Researcher: The target is a DUF3221 domain-containing protein from Bacillaceae: MIRMAAVILLFNSLLLPGCMQTSVPDDHPHLFGTVVDHQHSHGRIQIRTDRDESEQQLIWLIEHLDSVIVASDEQPVTVSSVRRGMEVEVWVMDPESMEEQRRAVIDTMVVYETN

The starting nanobody, numbered sequentially along its chain, is: EVQLVESGGGLVQPGGSLRLSCTASGMFGRGYEIGWYRQAPGNQRELAATIRSTGRTKYADSVKGRFTISRDKNTVYLQMNSLKPEDTAVYYCHLLRLGFLKPNRDYWGQGTQVTVSS

In silico complex, binder last:
Amino acid sequence: MIRMAAVILLFNSLLLPGCMQTSVPDDHPHLFGTVVDHQHSHGRIQIRTDRDESEQQLIWLIEHLDSVIVASDEQPVTVSSVRRGMEVEVWVMDPESMEEQRRAVIDTMVVYETN
Amino acid sequence: EVQLVESGGGLVQPGGSLRLSCTASGMFGRGYEIGWYRQAPGNQRELAATIRSTGRTKYADSVKGRFTISRDKNTVYLQMNSLKPEDTAVYYCHLLRLGFLKPNRDYWGQGTQVTVSS
Repeated sequence: MIRMAAVILLFNSLLLPGCMQTSVPDDHPHLFGTVVDHQHSHGRIQIRTDRDESEQQLIWLIEHLDSVIVASDEQPVTVSSVRRGMEVEVWVMDPESMEEQRRAVIDTMVVYETN
Repeated sequence: EVQLVESGGGLVQPGGSLRLSCTASGMFGRGYEIGWYRQAPGNQRELAATIRSTGRTKYADSVKGRFTISRDKNTVYLQMNSLKPEDTAVYYCHLLRLGFLKPNRDYWGQGTQVTVSS
């Protein structure tokens, strides 16, 4: 005799949090900037970001296999959809070295339209 | 130097409304987050509501549906509706610069008292 509770438990195991998609982190991004160039075939985007109150810096953002790139409505987009003039918020995998190396590996990126 | 000027606090009855404002001046770049943290006596300062320069908002669970944050140029507003005694606190305007970080990344206002009492 099969109990209804056993069927419900099996069905609910398919809805465990482990099946959820990656979301935008709650903490603050490591970087904010404006896209000024790109090498989409190599998964690279160059942004201009503030270094301090009066100085800006160029940094290359590198796509990784585990990178998550979304639009402002959190829908997934490809790196090839990122264009010059767009603003981005970026969480990076290597925040300690990004200023010196002028590059960072994307963990999560949110892309904002400028229109 | 970034400066934040707050206004709009006061005494209100439970169920009432208040509107806080904060005007930011100085050079803080194109990427930032601005909003309010609050501190009740004996508690740590906690997030109430923030808005990023991109328009993305964040609310504490305790204020969702009652508080609305908005921005017009360099002024941010917090509309607080359905106020409860538990909302009594000093509300501090806070601005965080986004980008490469230097000392003095964030800035705080003087605070404004909100008291919800009959």

Modeller: All structures and effects on binding here are a model's predictions, presumably reasonable ones, rather than measurements.

Researcher: What does R30→K + G31→F + K102→T do to the nanobody? In CDR1, R30 forms a salt bridge with target E87 and G31 grazes target F32. In CDR3, K102 lies against the like-charged target R51.

Modeller: It is predicted to impair binding, so the starting design remains the template. No reliable pose emerges. Lysine keeps the charge at 30, but phenylalanine may be too bulky for a glycine site.

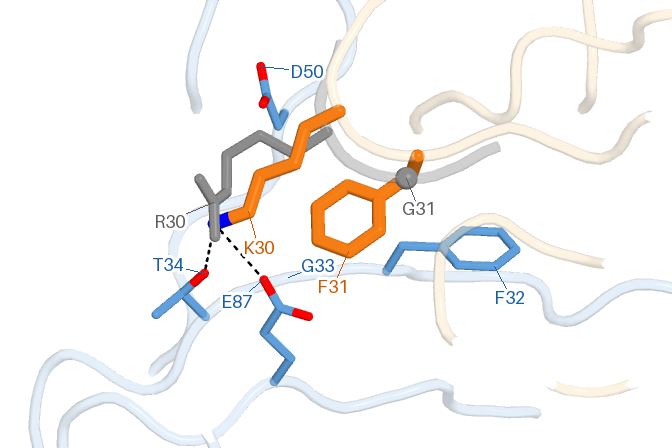
R30→K + G31→F near target F32, D50 and E87, with old side chains gray, new ones orange and target residues blue. In every panel, a dashed line is a polar contact in that particular model; the discussion ignores those that don't recur across predictions.

Researcher: And R30→M + K58→N + F100→Y? Besides R30's salt bridge, this affects K58 in CDR2, hydrogen-bonded to the backbone of target D26, and F100 in CDR3, nestled among target L31, T49, R51, Q57, I59, M98 and E99.

Modeller: The calculation disfavors it and leaves its placement uncertain. Tyrosine's hydroxyl may fit that partly hydrophobic pocket poorly, though two positive charges also disappear.

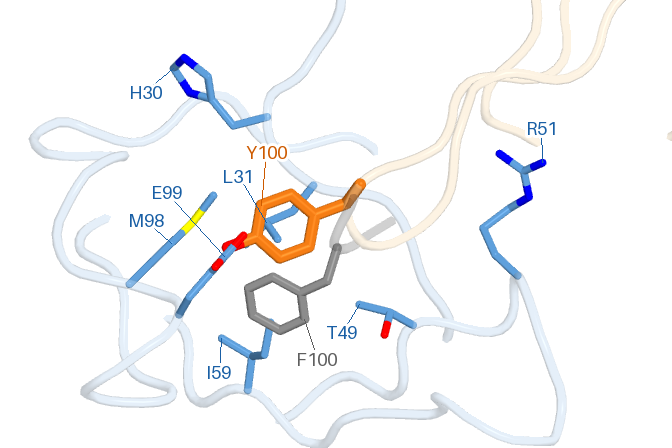
F100→Y among target L31, T49, I59 and M98.

Researcher: What about R30→S + K102→G, shortening the residues that meet target E87 and R51?

Modeller: This variant is expected to be a much weaker binder, with no dependable pose. Losing the salt bridge may outweigh any relief from charge repulsion in this template.

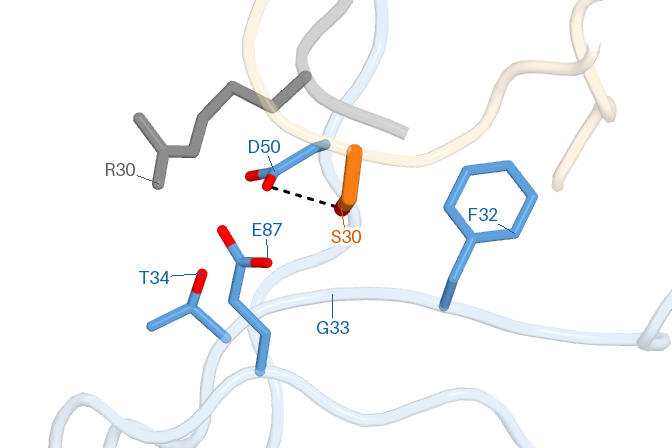
R30→S near target F32 and E87.

Researcher: Take R52→K + F100→H. R52, in CDR2, rests against target E89 in a salt bridge, and F100 fills the pocket.

Modeller: The modelled interface deteriorates sharply, and no clear arrangement remains. Histidine is smaller and more polar than phenylalanine, while lysine offers fewer hydrogen bonds than arginine. Either could matter.

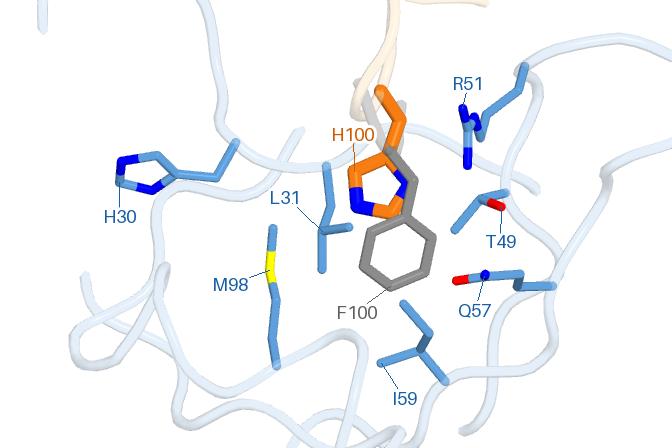
F100→H beside target L31, I59 and M98.

Researcher: How does R52→Q + R56→L + L96→P fare? The CDR2 arginines pair with target E89 and E74, and L96 in CDR3 leans on target H28.

Modeller: It is strongly disfavored, with no trustworthy pose. Neither replacement for arginine can form a salt bridge, and proline may distort the base of CDR3.

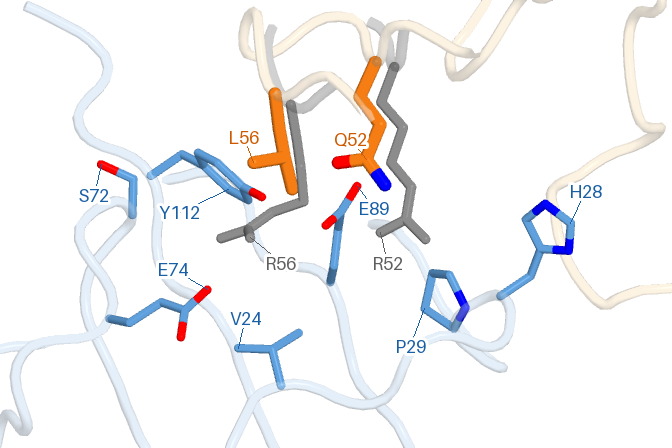
R52→Q + R56→L near target E74 and E89, with the variant laid onto the earlier pose.

Researcher: Suppose R56→Y + K102→H puts rings where the nanobody meets target E74 and R51.

Modeller: The modelled interaction gets much weaker, and the binding position is unresolved. Tyrosine cannot balance E74's charge, which may contribute.

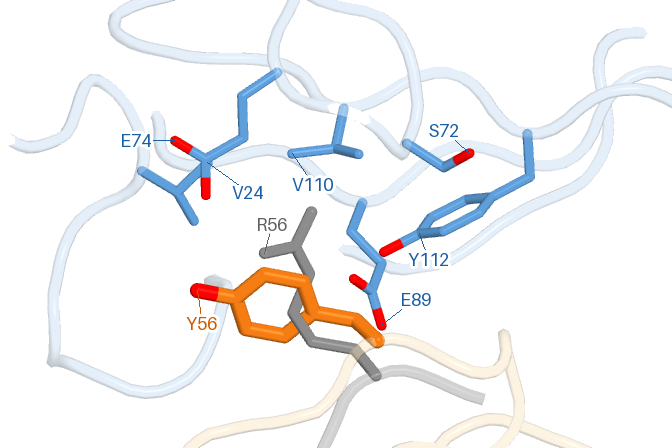
R56→Y near target V24, E74 and Y112.

Researcher: And T54→Y + Y107→W? T54 in CDR2 sits against target F32 and Y112, while Y107 in CDR3 hydrogen-bonds to target E53.

Modeller: Binding is predicted to weaken, without a convincing pose. Tyrosine may crowd the rings that accommodate threonine, and tryptophan lacks Y107's hydroxyl.

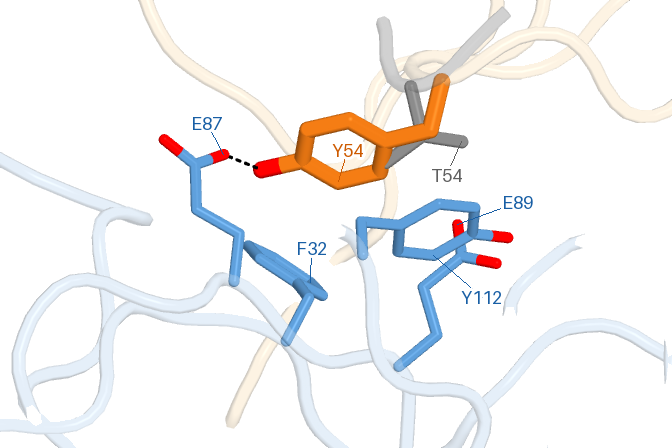
T54→Y beside target F32 and Y112.

Researcher: What of G31→H + T54→R + F100→W, enlarging both residues near target F32 and the one in the pocket?

Modeller: The calculation strongly disfavors it and cannot settle on a pose. Crowding is plausible at any of these sites.

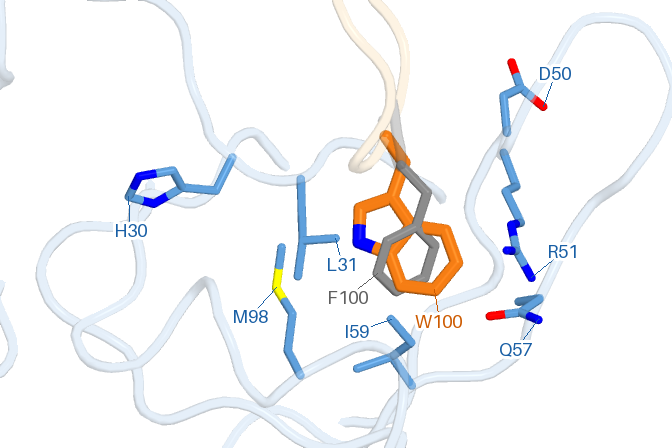
F100→W among target L31, R51, I59 and M98.

Researcher: Consider G31→S + G99→S + F100→I. Alongside the F32 and pocket contacts, this alters G99 in CDR3, which skims target H30, L31, T49 and D50.

Modeller: A much weaker binder is expected, with no reliable placement. Isoleucine is hydrophobic but lacks a flat ring, and serines may restrict backbone shapes open to glycine.

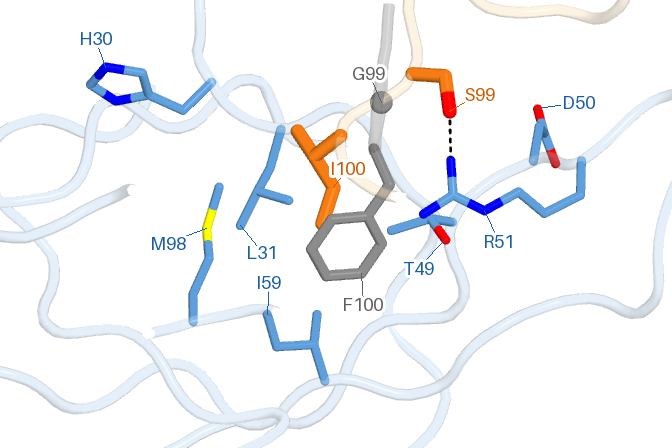
F100→I + G99→S near target L31, T49 and D50.

Researcher: Does G31→R + G99→K make anything of those glycines' light contacts near target F32 and D50?

Modeller: The modelled interface deteriorates badly and loses its defined pose. Despite nearby acidic residues, at least one site probably needs glycine's small size or flexibility.

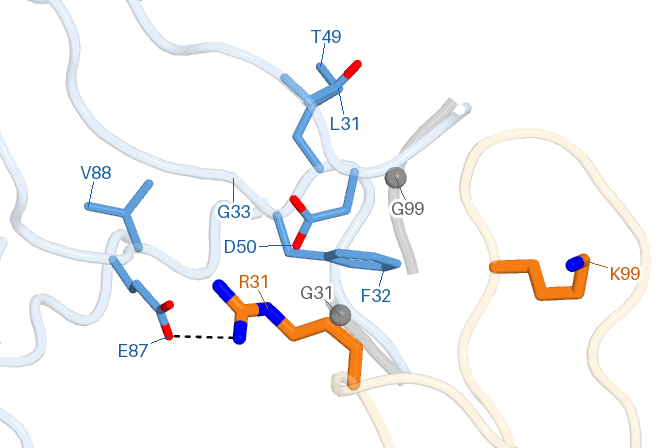
G31→R + G99→K near target F32, D50 and E87.

Researcher: How about R30→W + S53→D + T54→N? R30 pairs with target E87, S53 brushes target F32, and T54 contacts target F32 and Y112.

Modeller: This is predicted to impair binding greatly, leaving the pose uncertain. It removes positive charge and adds negative charge near an acidic surface, a likely mismatch.

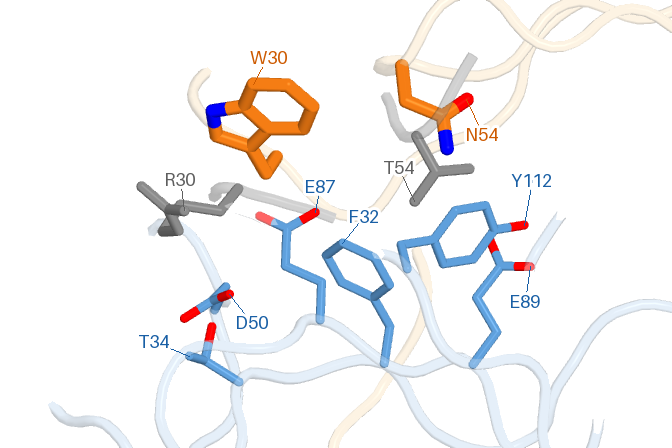
T54→N + R30→W near target F32, E87 and Y112.

Researcher: What happens with L96→A + K102→G, trimming the side chains against target H28 and R51?

Modeller: The modelled interface improves, and this becomes the template. A96 makes no steady contact, but G102 forms a backbone hydrogen bond with target H30. G99's backbone now bonds to target F32 and T49, and R52 gains a bond to the backbone of target D27 while packing less against E89. Removing the lysine may ease repulsion and let CDR3 settle. Yet K102→G was also in a strongly disfavored variant, so its partner mutation matters.

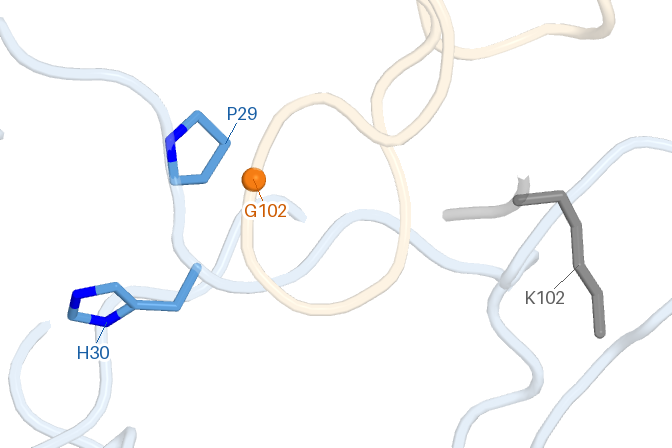
K102→G beside target P29 and H30, with the old binder laid onto the new pose.

Researcher: From there, what about G31→E + L98→A? G31 grazes target F32, and L98 in CDR3 now lies against target H28 and F32.

Modeller: The modelled interaction gets far weaker, with no credible pose. Alanine probably covers those rings poorly, and glutamate adds charge near target acids.

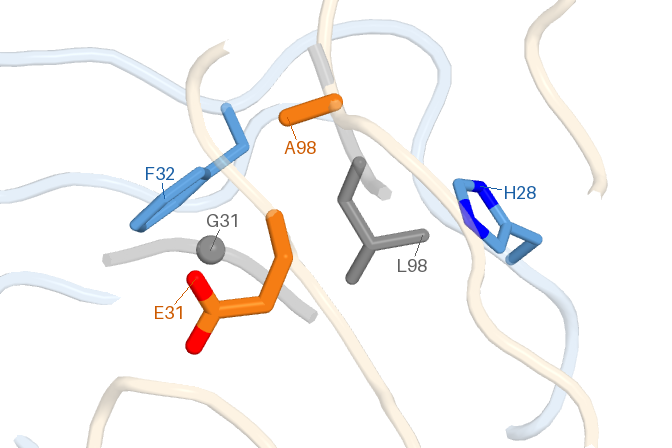
L98→A + G31→E near target H28 and F32.

Researcher: And R30→S + Y107→W? R30 still pairs with target E87, while Y107 now only brushes target E53.

Modeller: The calculation favors it, making it the new template. S30 lightly touches target F32 and E87, and W107 stays marginal at E53. Packing is lost between L98 and target H28, and between N104 and target R51, so the contacts do not explain the gain. Both mutations appeared in disfavored variants, suggesting that context matters.

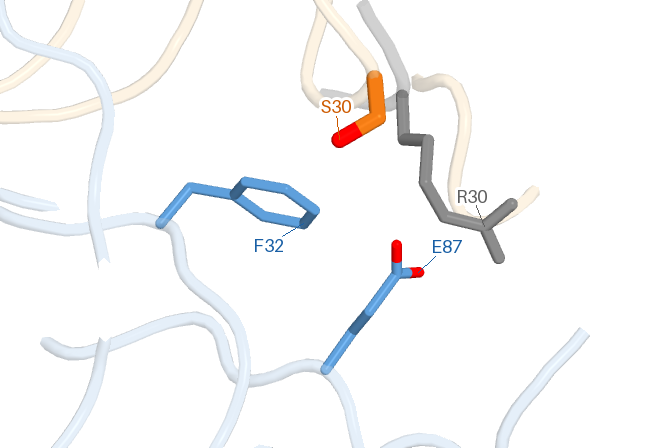
R30→S near target F32 and E87.

Researcher: What does G102→Q + R105→K do in CDR3? G102 has its backbone bond to target H30, and R105 a salt bridge with target E53.

Modeller: It is expected to be a weaker binder, so the template stays. K105 keeps the salt bridge, but Q102 hardly reaches H30. The lost backbone bond may be responsible.

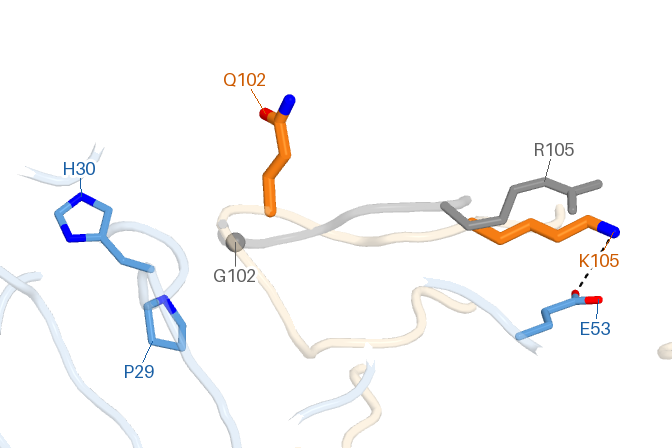
G102→Q + R105→K near target P29, H30 and E53.

Researcher: Then E33→L + R52→K? E33 in CDR1 packs against and hydrogen-bonds to target H28, while R52 bonds to target E89 and the D27 backbone.

Modeller: The modelled interface deteriorates markedly. K52 retains the salt bridge but loses D27, and L33 scarcely touches H28. G99 and F100 lose their bonds to target T49, and F100 its packing on target L31. New contacts of T54 with target F32 and L98 with target P29 apparently cannot compensate. The original polar bonds may help position CDR3.

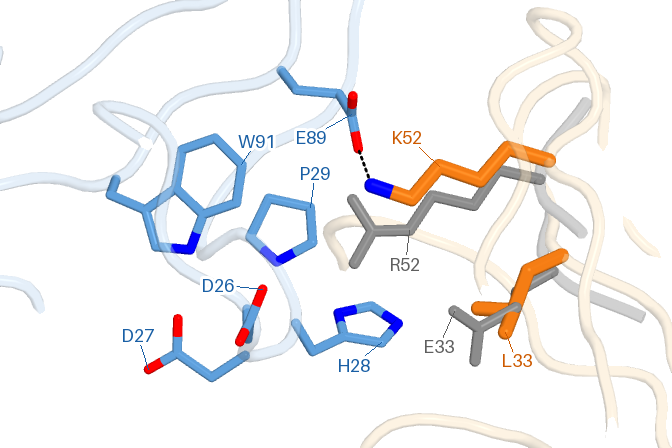
R52→K + E33→L near target D27, H28 and E89.

Researcher: How about A96→T + G102→P + N104→F? A96 has no steady partner, G102 bonds to target H30, and N104 hydrogen-bonds to the backbone of target D50 and R51.

Modeller: This is predicted to improve binding and becomes the template. T96 and F104 pack against target H28, and L98 regains that contact as P103 loses it. P102 rests on H30. Packing around these histidines, perhaps with a stiffer loop, seems to outweigh the lost hydrogen bonds, though no single mutation can be credited.

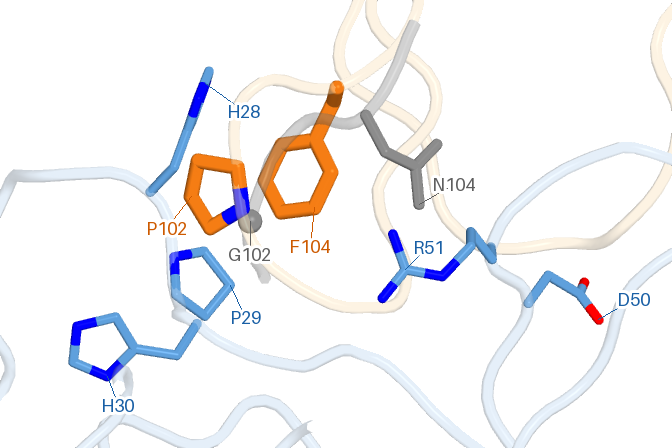
N104→F + G102→P beside target H28, P29 and H30.

Researcher: And S30→W + R56→H + L98→I? S30 now hydrogen-bonds to target E87, R56 meets target V24 and E74, and L98 covers target H28 and F32.

Modeller: The calculation strongly disfavors it and finds no dependable pose. Histidine probably forfeits the salt bridge, while tryptophan's bulk or isoleucine's branching may disturb the fit.

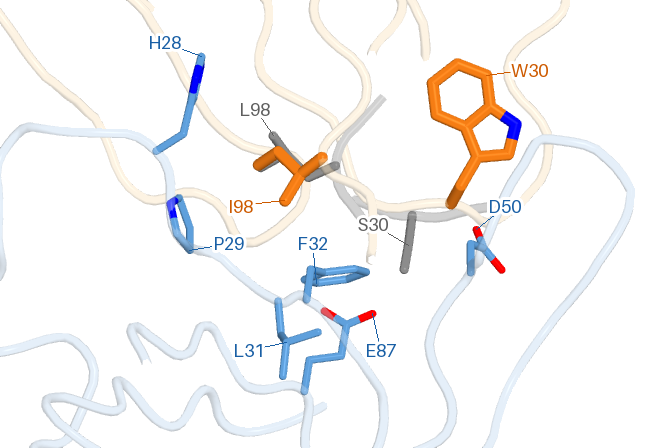
L98→I + S30→W near target H28, F32 and E87.

Researcher: What about R52→T + K58→R? R52 pairs with target E89, and K58 only skims target D26.

Modeller: The modelled interaction gets much weaker, with the pose unresolved. Threonine is short and uncharged, and arginine at 58 apparently cannot make up for it.

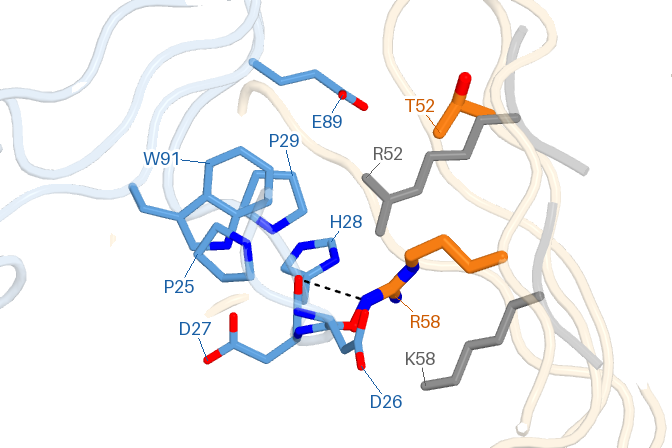
R52→T + K58→R near target D26, D27 and E89.

Researcher: Which design is best overall, and what does this target want?

Modeller: The current template, carrying R30→S + L96→T + K102→P + N104→F + Y107→W, is expected to be a much stronger binder than the start: EVQLVESGGGLVQPGGSLRLSCTASGMFGSGYEIGWYRQAPGNQRELAATIRSTGRTKYADSVKGRFTISRDKNTVYLQMNSLKPEDTAVYYCHLTRLGFLPPFRDWWGQGTQVTVSS

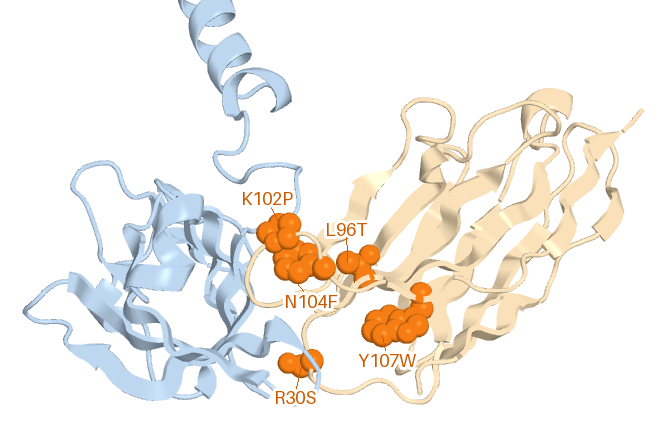
The final complex, with target pale blue, binder pale orange and side chains that differ from the start as orange spheres.

Modeller: The predictions favor a CDR3 with F100 in the pocket around target L31, I59 and M98, and backbone bonds from G99, F100 and L101 to the target's H30, F32, T49 and D50. They favor uncharged packing from T96, L98 and F104 on target H28, and from P102 on target H30. E33 adds a hydrogen bond to H28, and compact T54 fits against target F32 and Y112.

Around this core, R52, R56 and R97 pair with target E89, E74 and D50, while serine suffices at 30 for E87. The calculations argue against replacing G31, G99 or F100, giving up R52 or R56, and probably placing positive charge beside target R51. Because every variant combines mutations, each individual preference remains an inference.